# Mutations at a nanobody interface with a helix-turn-helix transcriptional regulator

Target, a helix-turn-helix transcriptional regulator (possibly a single domain of it): MHDEQRTEQVFVAGTDNVINVPVESTPPHCNWHRADILCAIRKAGSSLSALSREAGLSSSSLSNVFYRPWPRAERIIAEFLDKDPAEIWPERYR

Starting binder, a nanobody (VHH): QVQLVESGGGLVQVGGSLRLSCVVSGSIVFSFGSGWYRQAPGKRREMVADIKNNGSAKYAGSVKGRFTISRDNAKKTSYLQMNNVKPEDTGVYYCRLGRRLAYWGQGTQVTVSS

Predicted complex (target, then binder):
């Protein structure tokens, strides 16, 4: 059985072109939906409020990441999910 | 400020056991993945054991079946249980928390003597 490189179609900014790019080497072109981020944290065995408390913040503080760029919170969440922040918030890391 | 402090190292006889501890303090998400590394004299630092945030653990082939990584979230402490130690296990042992946002301890010496 051949190993297949997984790809996805992405829109090339500033053009009308769509290209196939390797999923593992290319971050998504749009931010994850907040629901998907929260679900991923729960599936990995925690919650946003638990991560917030562990980081020394109030239980609700990390949720502010959904409303505006906050590099510290983005790194905390991404580290917990074993991802680069740009994979989760590509629109914030351009 | 985040600190990782290793302890429990020392002199141990071949075939003996040792339990290393890594206490994490400061404003840090302890739920990050963690690991233990070692550096023998004249060698590069190498992975000994790694545990992901989902609880999945992996080990270097040279220690598989003899060492066990574990952690206590309430105490913010990571452990490396070293059983049936061998002379080649001699070195400085370091704990690590996180991967991309990684924190390292200062190390604890383990010396295996016959």
């Amino acid at each position: 059985m051949h190993d297949e490189q997984r790809t996805e179609q992405v829109f090339v900014a500033g053009t009308d072109n769509v290209i196939n790019v390797p999923v593992e080497s290319t971050p998504p072109h749009c931010n994850w939906h907040r629901a998907d981020i929260l679900c991923a944290i729960r599936k990995a065995g925690s919650s946003l409020s638990a991560l917030s408390r562990e980081a020394g913040l109030s239980s609700s503080s990390l949720s502010n990441v959904f409303y505006r760029p906050w590099p510290r919170a983005e790194r905390i969440i991404a580290e917990f999910l074993d991802k680069d922040p740009a994979e989760i918030w590509p629109e914030r890391y351009r | 400020q985040v600190q990782l402090v290793e302890s429990g190292g020392g002199l141990v006889q071949v075939g003996g056991s040792l339990r290393l501890s890594c206490v994490v303090s400061g404003s840090i998400v302890f739920s990050f993945g963690s690991g233990w590394y070692r550096q023998a004299p004249g060698k590069r630092r190498e992975m000994v054991a790694d545990i992901k945030n989902n609880g999945s653990a992996k080990y270097a082939g040279s220690v598989k079946g003899r060492f066990t990584i574990s952690r206590d979230n309430a105490k913010k402490t990571s452990y490396l249980q070293m059983n049936n130690v061998k002379p080649e296990d001699t070195g400085v042992y370091y704990c690590r928390l996180g991967r991309r946002l990684a924190y390292w301890g200062q190390g604890t010496q383990v010396t295996v003597s016959s």

The site spans helical target residues, including Glu54, Ala55, Arg75, Ile76, Glu79 and Phe80, and a loop carrying Asp82 and Lys83. The binder's CDR1 lies against Glu54, Ala55 and the surface around Phe80, its CDR2 reaches Phe80, and its CDR3 meets Arg75, Glu79 and the loop.

Residues are numbered sequentially along each chain, without an antibody scheme. All structures and effects described here are a model's predictions, plausible but not verified by experiment. Each candidate is compared with the baseline, the best design up to that point.

## 1. I28T and F32G

With I28T and F32G, the candidate scores below the starting design. Binder Ile28 only grazes target Glu54 and Ala55, whereas Phe32 rests against target Ile76, Glu79 and Phe80. Glycine removes that side chain and may loosen CDR1, but the candidate has no reliable pose to confirm either effect.

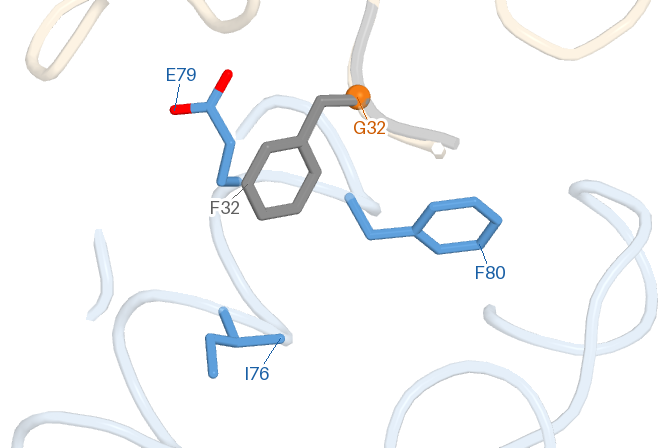
F32G is overlaid on the baseline pose beside target Ile76, Glu79 and Phe80, with the old side chain in gray, the new residue in orange and the target's residues in blue. Here and below, any dashes link polar atoms that lie close in one sampled model; the discussion ignores those that don't recur across predictions.

## 2. S31D and R100H

S31D and R100H are predicted to weaken binding. In the baseline, binder Ser31 hydrogen-bonds to target Glu54, and binder Arg100 forms a salt bridge with target Asp82. The new contacts are uncertain, but aspartate would bring a negative charge close to Glu54, and the shorter, mostly neutral histidine is unlikely to keep the bridge.

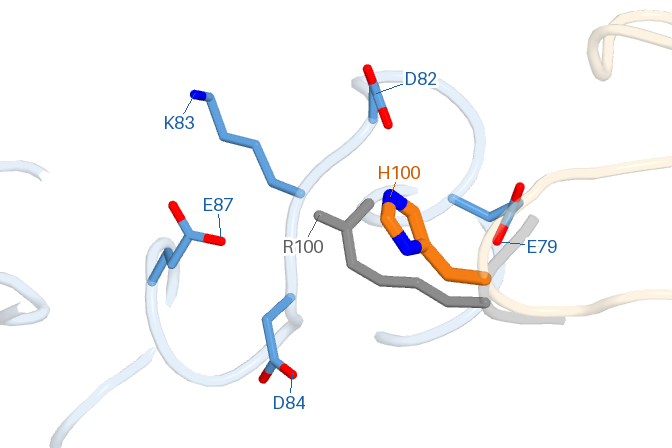
R100H is superimposed on the baseline near target Glu79, Asp82, Lys83 and Asp84.

## 3. F32N and N53W

The modelled interface deteriorates with F32N and N53W. Binder Asn53 ordinarily lies against target Phe80 and hydrogen-bonds to its backbone. The much larger tryptophan may not fit there, while asparagine at binder position 32 puts a polar amide against a largely nonpolar surface. With no dependable pose, both explanations remain inferences.

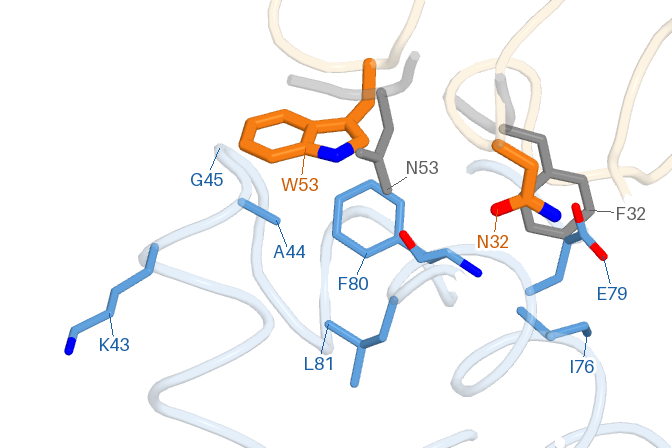
F32N and N53W appear on the baseline pose, with target residues including Ile76, Glu79, Phe80 and Leu81.

## 4. F32L and R100N

Computed binding goes down with F32L and R100N. Leucine keeps binder position 32 hydrophobic, but asparagine at 100 lacks the charge and reach that arginine brings to target Asp82 and Lys83. Lost contact with this loop is a plausible cause, although the candidate cannot be placed reliably and neither mutation is tested alone.

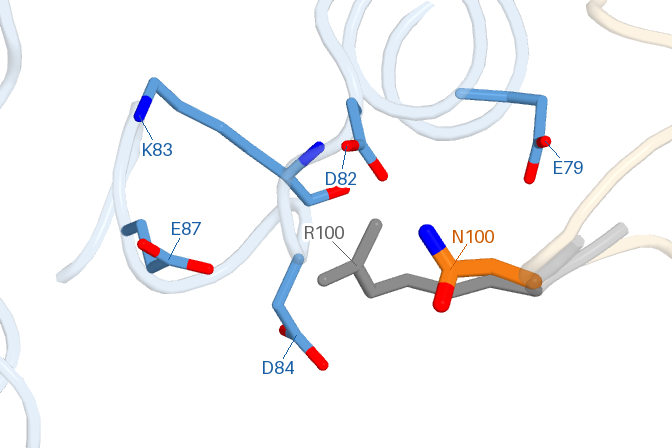
R100N is laid over the baseline beside target Glu79, Asp82, Lys83 and Asp84.

## 5. V29D and N53G

The candidate carrying V29D and N53G scores below the baseline. Binder Val29 sits against target Glu54 and Ala55, where an aspartate could be repelled by the glutamate. Glycine at binder position 53 leaves no side chain to engage target Phe80. How the altered loops would settle is unresolved.

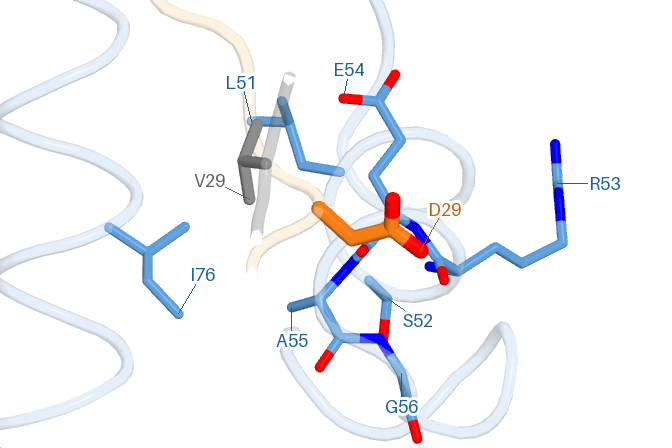
V29D is drawn on the baseline pose among target residues including Leu51, Glu54 and Ala55.

## 6. S27G and F32R

With S27G and F32R, the modelled interface deteriorates. Binder Ser27 is peripheral, just brushing target Glu54, Ala55, Gly56 and Arg72. Arginine at binder position 32 could in principle pair with target Glu79, but no convincing pose emerges. Its long, charged side chain may be poorly suited to the neighbouring Ile76 and Phe80.

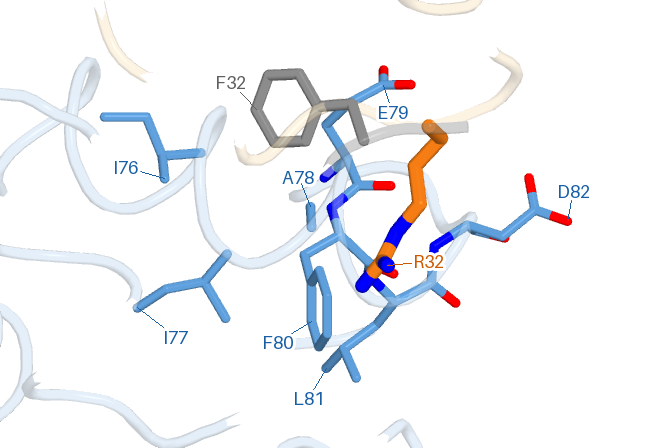
F32R is overlaid on the baseline next to the target stretch from Ile76 to Asp82.

## 7. F32G and K58E

The pairing of F32G with K58E is predicted to weaken binding. Binder Lys58 has no persistent contact with the target, while glycine again strips away the ring that meets target Ile76, Glu79 and Phe80. That loss seems the likelier cause, though the candidate's own contacts are undetermined.

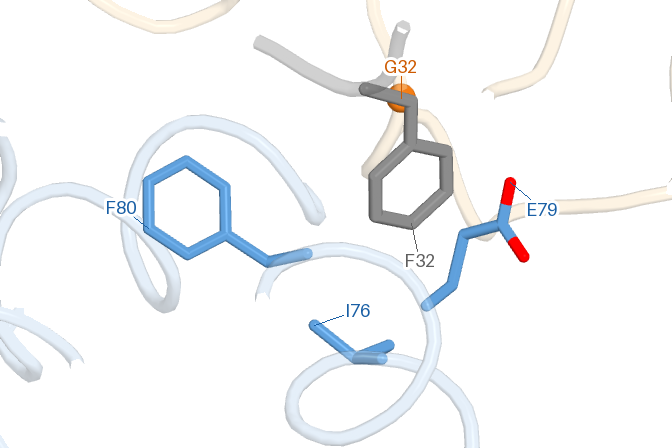
F32G is shown with target Ile76, Glu79 and Phe80.

## 8. L101F and A102P

Computed binding goes up with L101F and A102P, and both enter the baseline. Binder Leu101 lies against target Arg75 and Glu79. Phe101 keeps the Arg75 contact and the main-chain hydrogen bond to Glu79, but its side chain now meets target Pro85 in place of Glu79. A flat ring plausibly suits the surfaces of arginine and proline.

Binder Pro102, like the alanine before it, makes no lasting target contact, but it may stiffen CDR3, so the gain cannot be assigned to Phe101 alone. Elsewhere, binder Ser31 loses its packing against target Phe80.

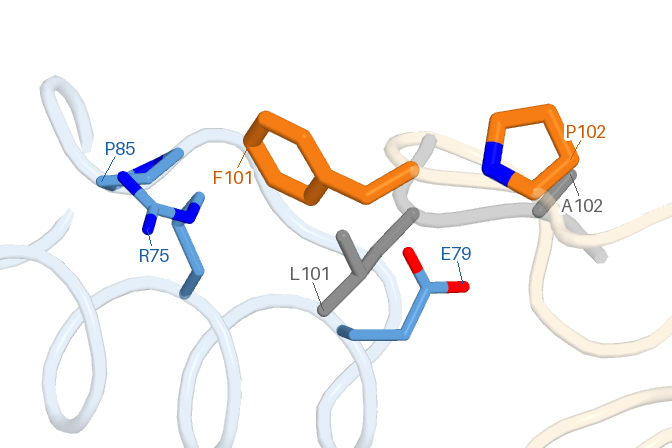
L101F and A102P are shown with target Arg75, Glu79 and Pro85.

## 9. I28Y and R99H

With I28Y and R99H, the candidate scores far below the new baseline. Binder Arg99 forms a salt bridge with target Asp82, which histidine would probably lose. Tyrosine also adds bulk at binder position 28, where isoleucine only skims target Glu54. The model finds no trustworthy placement for this candidate.

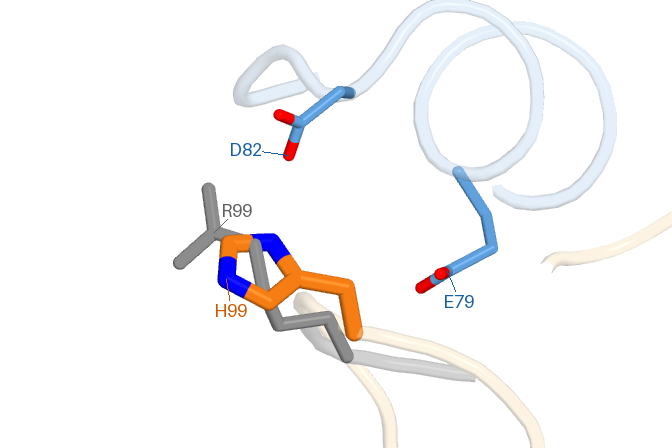
R99H appears beside target Glu79 and Asp82.

## 10. R99G and F101Y

R99G and F101Y are predicted to weaken binding greatly. Glycine cannot bridge to target Asp82, and it may loosen the stretch of binder backbone that hydrogen-bonds to target Glu79. Tyrosine adds a hydroxyl to the ring lying against target Arg75 and Pro85. The resulting pose is uncertain, and either mutation could contribute.

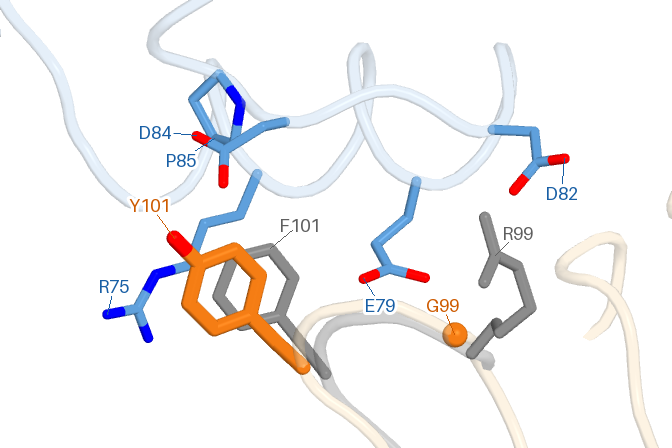
R99G and F101Y are drawn with target Arg75, Glu79, Asp82, Asp84 and Pro85.

## 11. F32V, S34A and R100Y

The modelled interface improves greatly with F32V, S34A and R100Y, and all three are carried forward. In the preceding baseline, binder Arg100 forms salt bridges with target Asp82 and Asp84 and hydrogen-bonds to the backbone of Asp82 and Lys83. Tyr100 gives up the bridges and the Lys83 bond, but keeps the bonds to target Glu79 and the Asp82 backbone. It lies along Glu79, Asp82, Lys83 and Asp84, suggesting that a broad ring with a polar tip can replace charge pairing here.

Binder Val32 touches target Glu79, covering less of the helix than phenylalanine does, and position 34 has no stable target contact before or after. Binder Val29 leaves target Glu54 and Ala55 and now rests on Leu51. The share of each mutation in the gain is unknown.

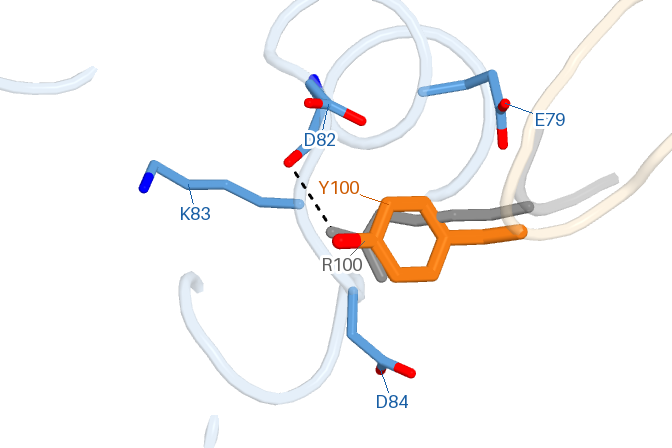
R100Y is shown against target Glu79, Asp82, Lys83 and Asp84.

## 12. V29Q and F30I

Computed binding goes down sharply with V29Q and F30I. Binder Val29 makes a hydrophobic contact with target Leu51, which the longer, polar glutamine may not reproduce. Binder Phe30 has only a glancing contact with target Glu54, so any effect there might come through the shape of CDR1. No reliable pose is available to distinguish these possibilities.

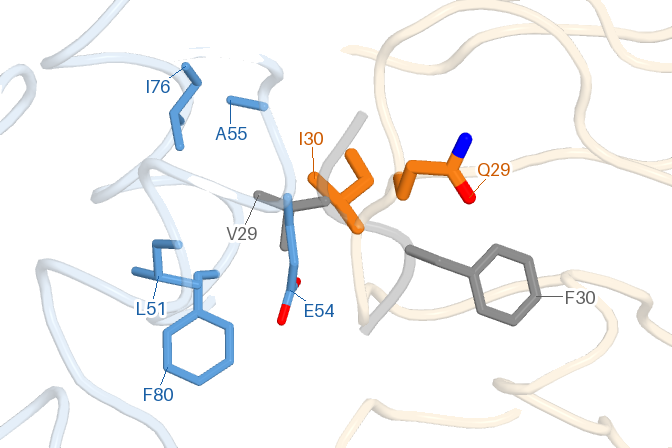
V29Q and F30I are superimposed on the baseline near target Leu51, Glu54, Ala55, Ile76 and Phe80.

## 13. V32E and N53Y

The candidate with V32E and N53Y scores far below the baseline. Binder Val32 sits against target Glu79, so a glutamate would bring like charges together. Tyrosine at binder position 53 removes the amide that hydrogen-bonds to the backbone of target Phe80. Both are plausible penalties, though the new arrangement is unresolved.

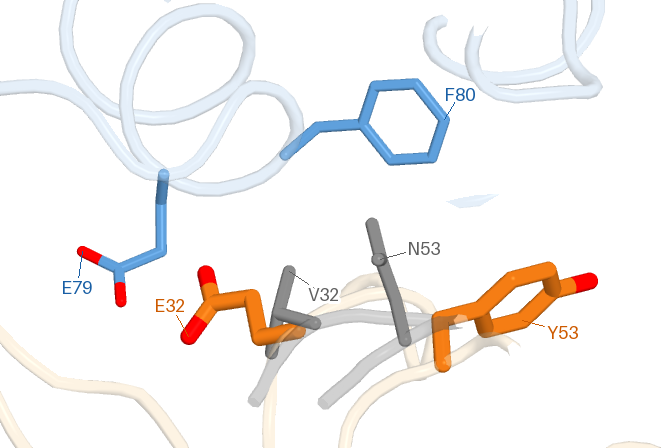
V32E and N53Y are laid onto the baseline pose beside target Glu79 and Phe80.

## 14. V29I, R99Y and F101Y

With V29I, R99Y and F101Y, the modelled interface deteriorates severely. Isoleucine adds a little bulk against target Leu51, and binder Tyr101 again adds a hydroxyl near target Arg75 and Pro85. Binder Tyr99 cannot form the salt bridge to target Asp82. Every candidate lacking Arg99 falls steeply and has no well-defined pose, which suggests the bridge matters, although each carries other mutations too.

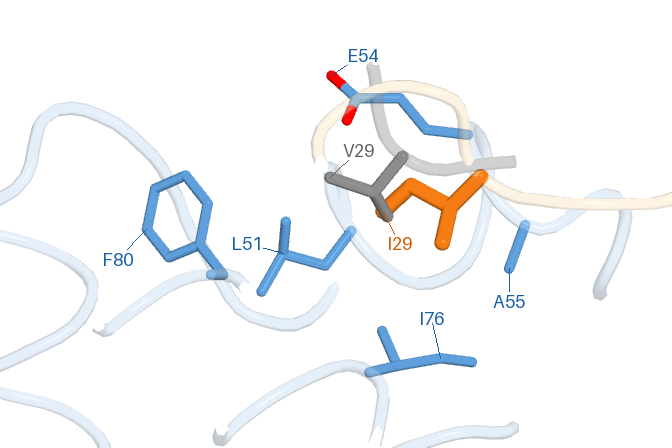
V29I appears with target Leu51, Glu54, Ala55, Ile76 and Phe80.

## 15. I28V and K58E

I28V and K58E are predicted to strengthen binding, and both join the baseline. Binder Ile28 by now shares a backbone-to-backbone hydrogen bond with target Glu54, and valine preserves it. Neither lysine nor glutamate at binder position 58 steadily touches the target, so the contacts do not explain the gain. The presence of K58E here is consistent with F32G causing the decline in candidate 7, though the backgrounds differ.

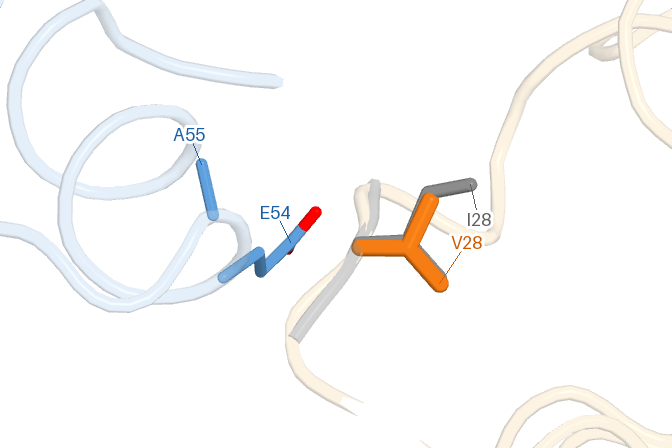
I28V is shown beside target Glu54 and Ala55.

## 16. K52S and A57T

Computed binding is essentially unchanged with K52S and A57T, and neither is retained. Binder Lys52 makes only marginal contact with target Asp82, which serine gives up, and position 57 has no consistent target contact with either residue. These side chains appear to contribute little to the interface.

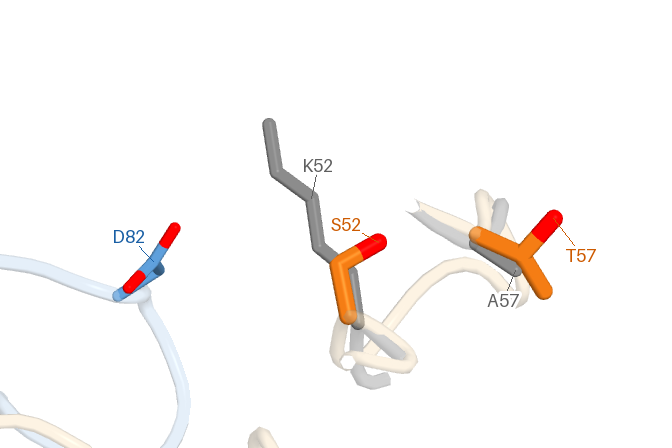
K52S and A57T are drawn with target Asp82.

## Final design

Candidate 15 is the best design overall, carrying I28V, F32V, S34A, K58E, R100Y, L101F and A102P. It scores far above the starting design, and its interface is predicted with moderate confidence.

Final sequence: QVQLVESGGGLVQVGGSLRLSCVVSGSVVFSVGAGWYRQAPGKRREMVADIKNNGSAEYAGSVKGRFTISRDNAKKTSYLQMNNVKPEDTGVYYCRLGRYFPYWGQGTQVTVSS

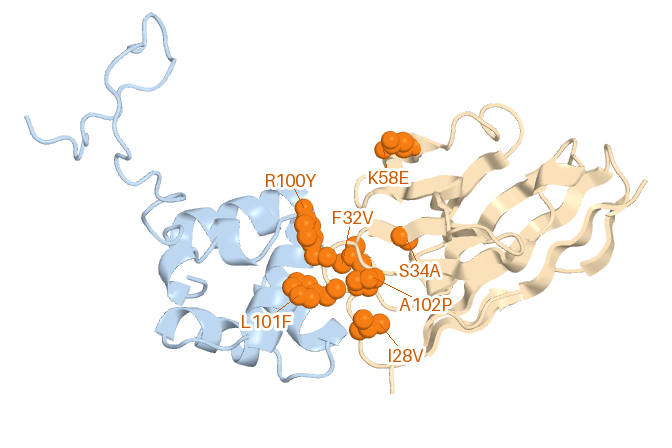
The whole final complex shows the target in pale blue and the binder in pale orange, with side chains that differ from the start as orange spheres.

## What the predictions favor

The predictions favor a CDR3 whose backbone at positions 99 to 101 hydrogen-bonds to target Glu79. The preferred side chains are arginine at 99, pairing with target Asp82; tyrosine at 100, covering the target loop from Asp82 to Asp84 and bonding to its backbone; and phenylalanine at 101, against target Arg75 and Pro85.

In the other binder loops, compact side chains fare best. Val29 meets target Leu51, Val32 rests against target Glu79 and Phe80 in the final model, and Asn53 bonds to the Phe80 backbone. Val28 engages target Glu54 through its main chain.

The predictions disfavor candidates that replace binder Arg99 or Asn53, put tyrosine at 101, or put glycine or a polar or charged residue at 32. They also disfavor acidic side chains at binder positions 29, 31 and 32, close to target Glu54 and Glu79. Because every mutation is tested alongside others, these preferences are inferences from combinations.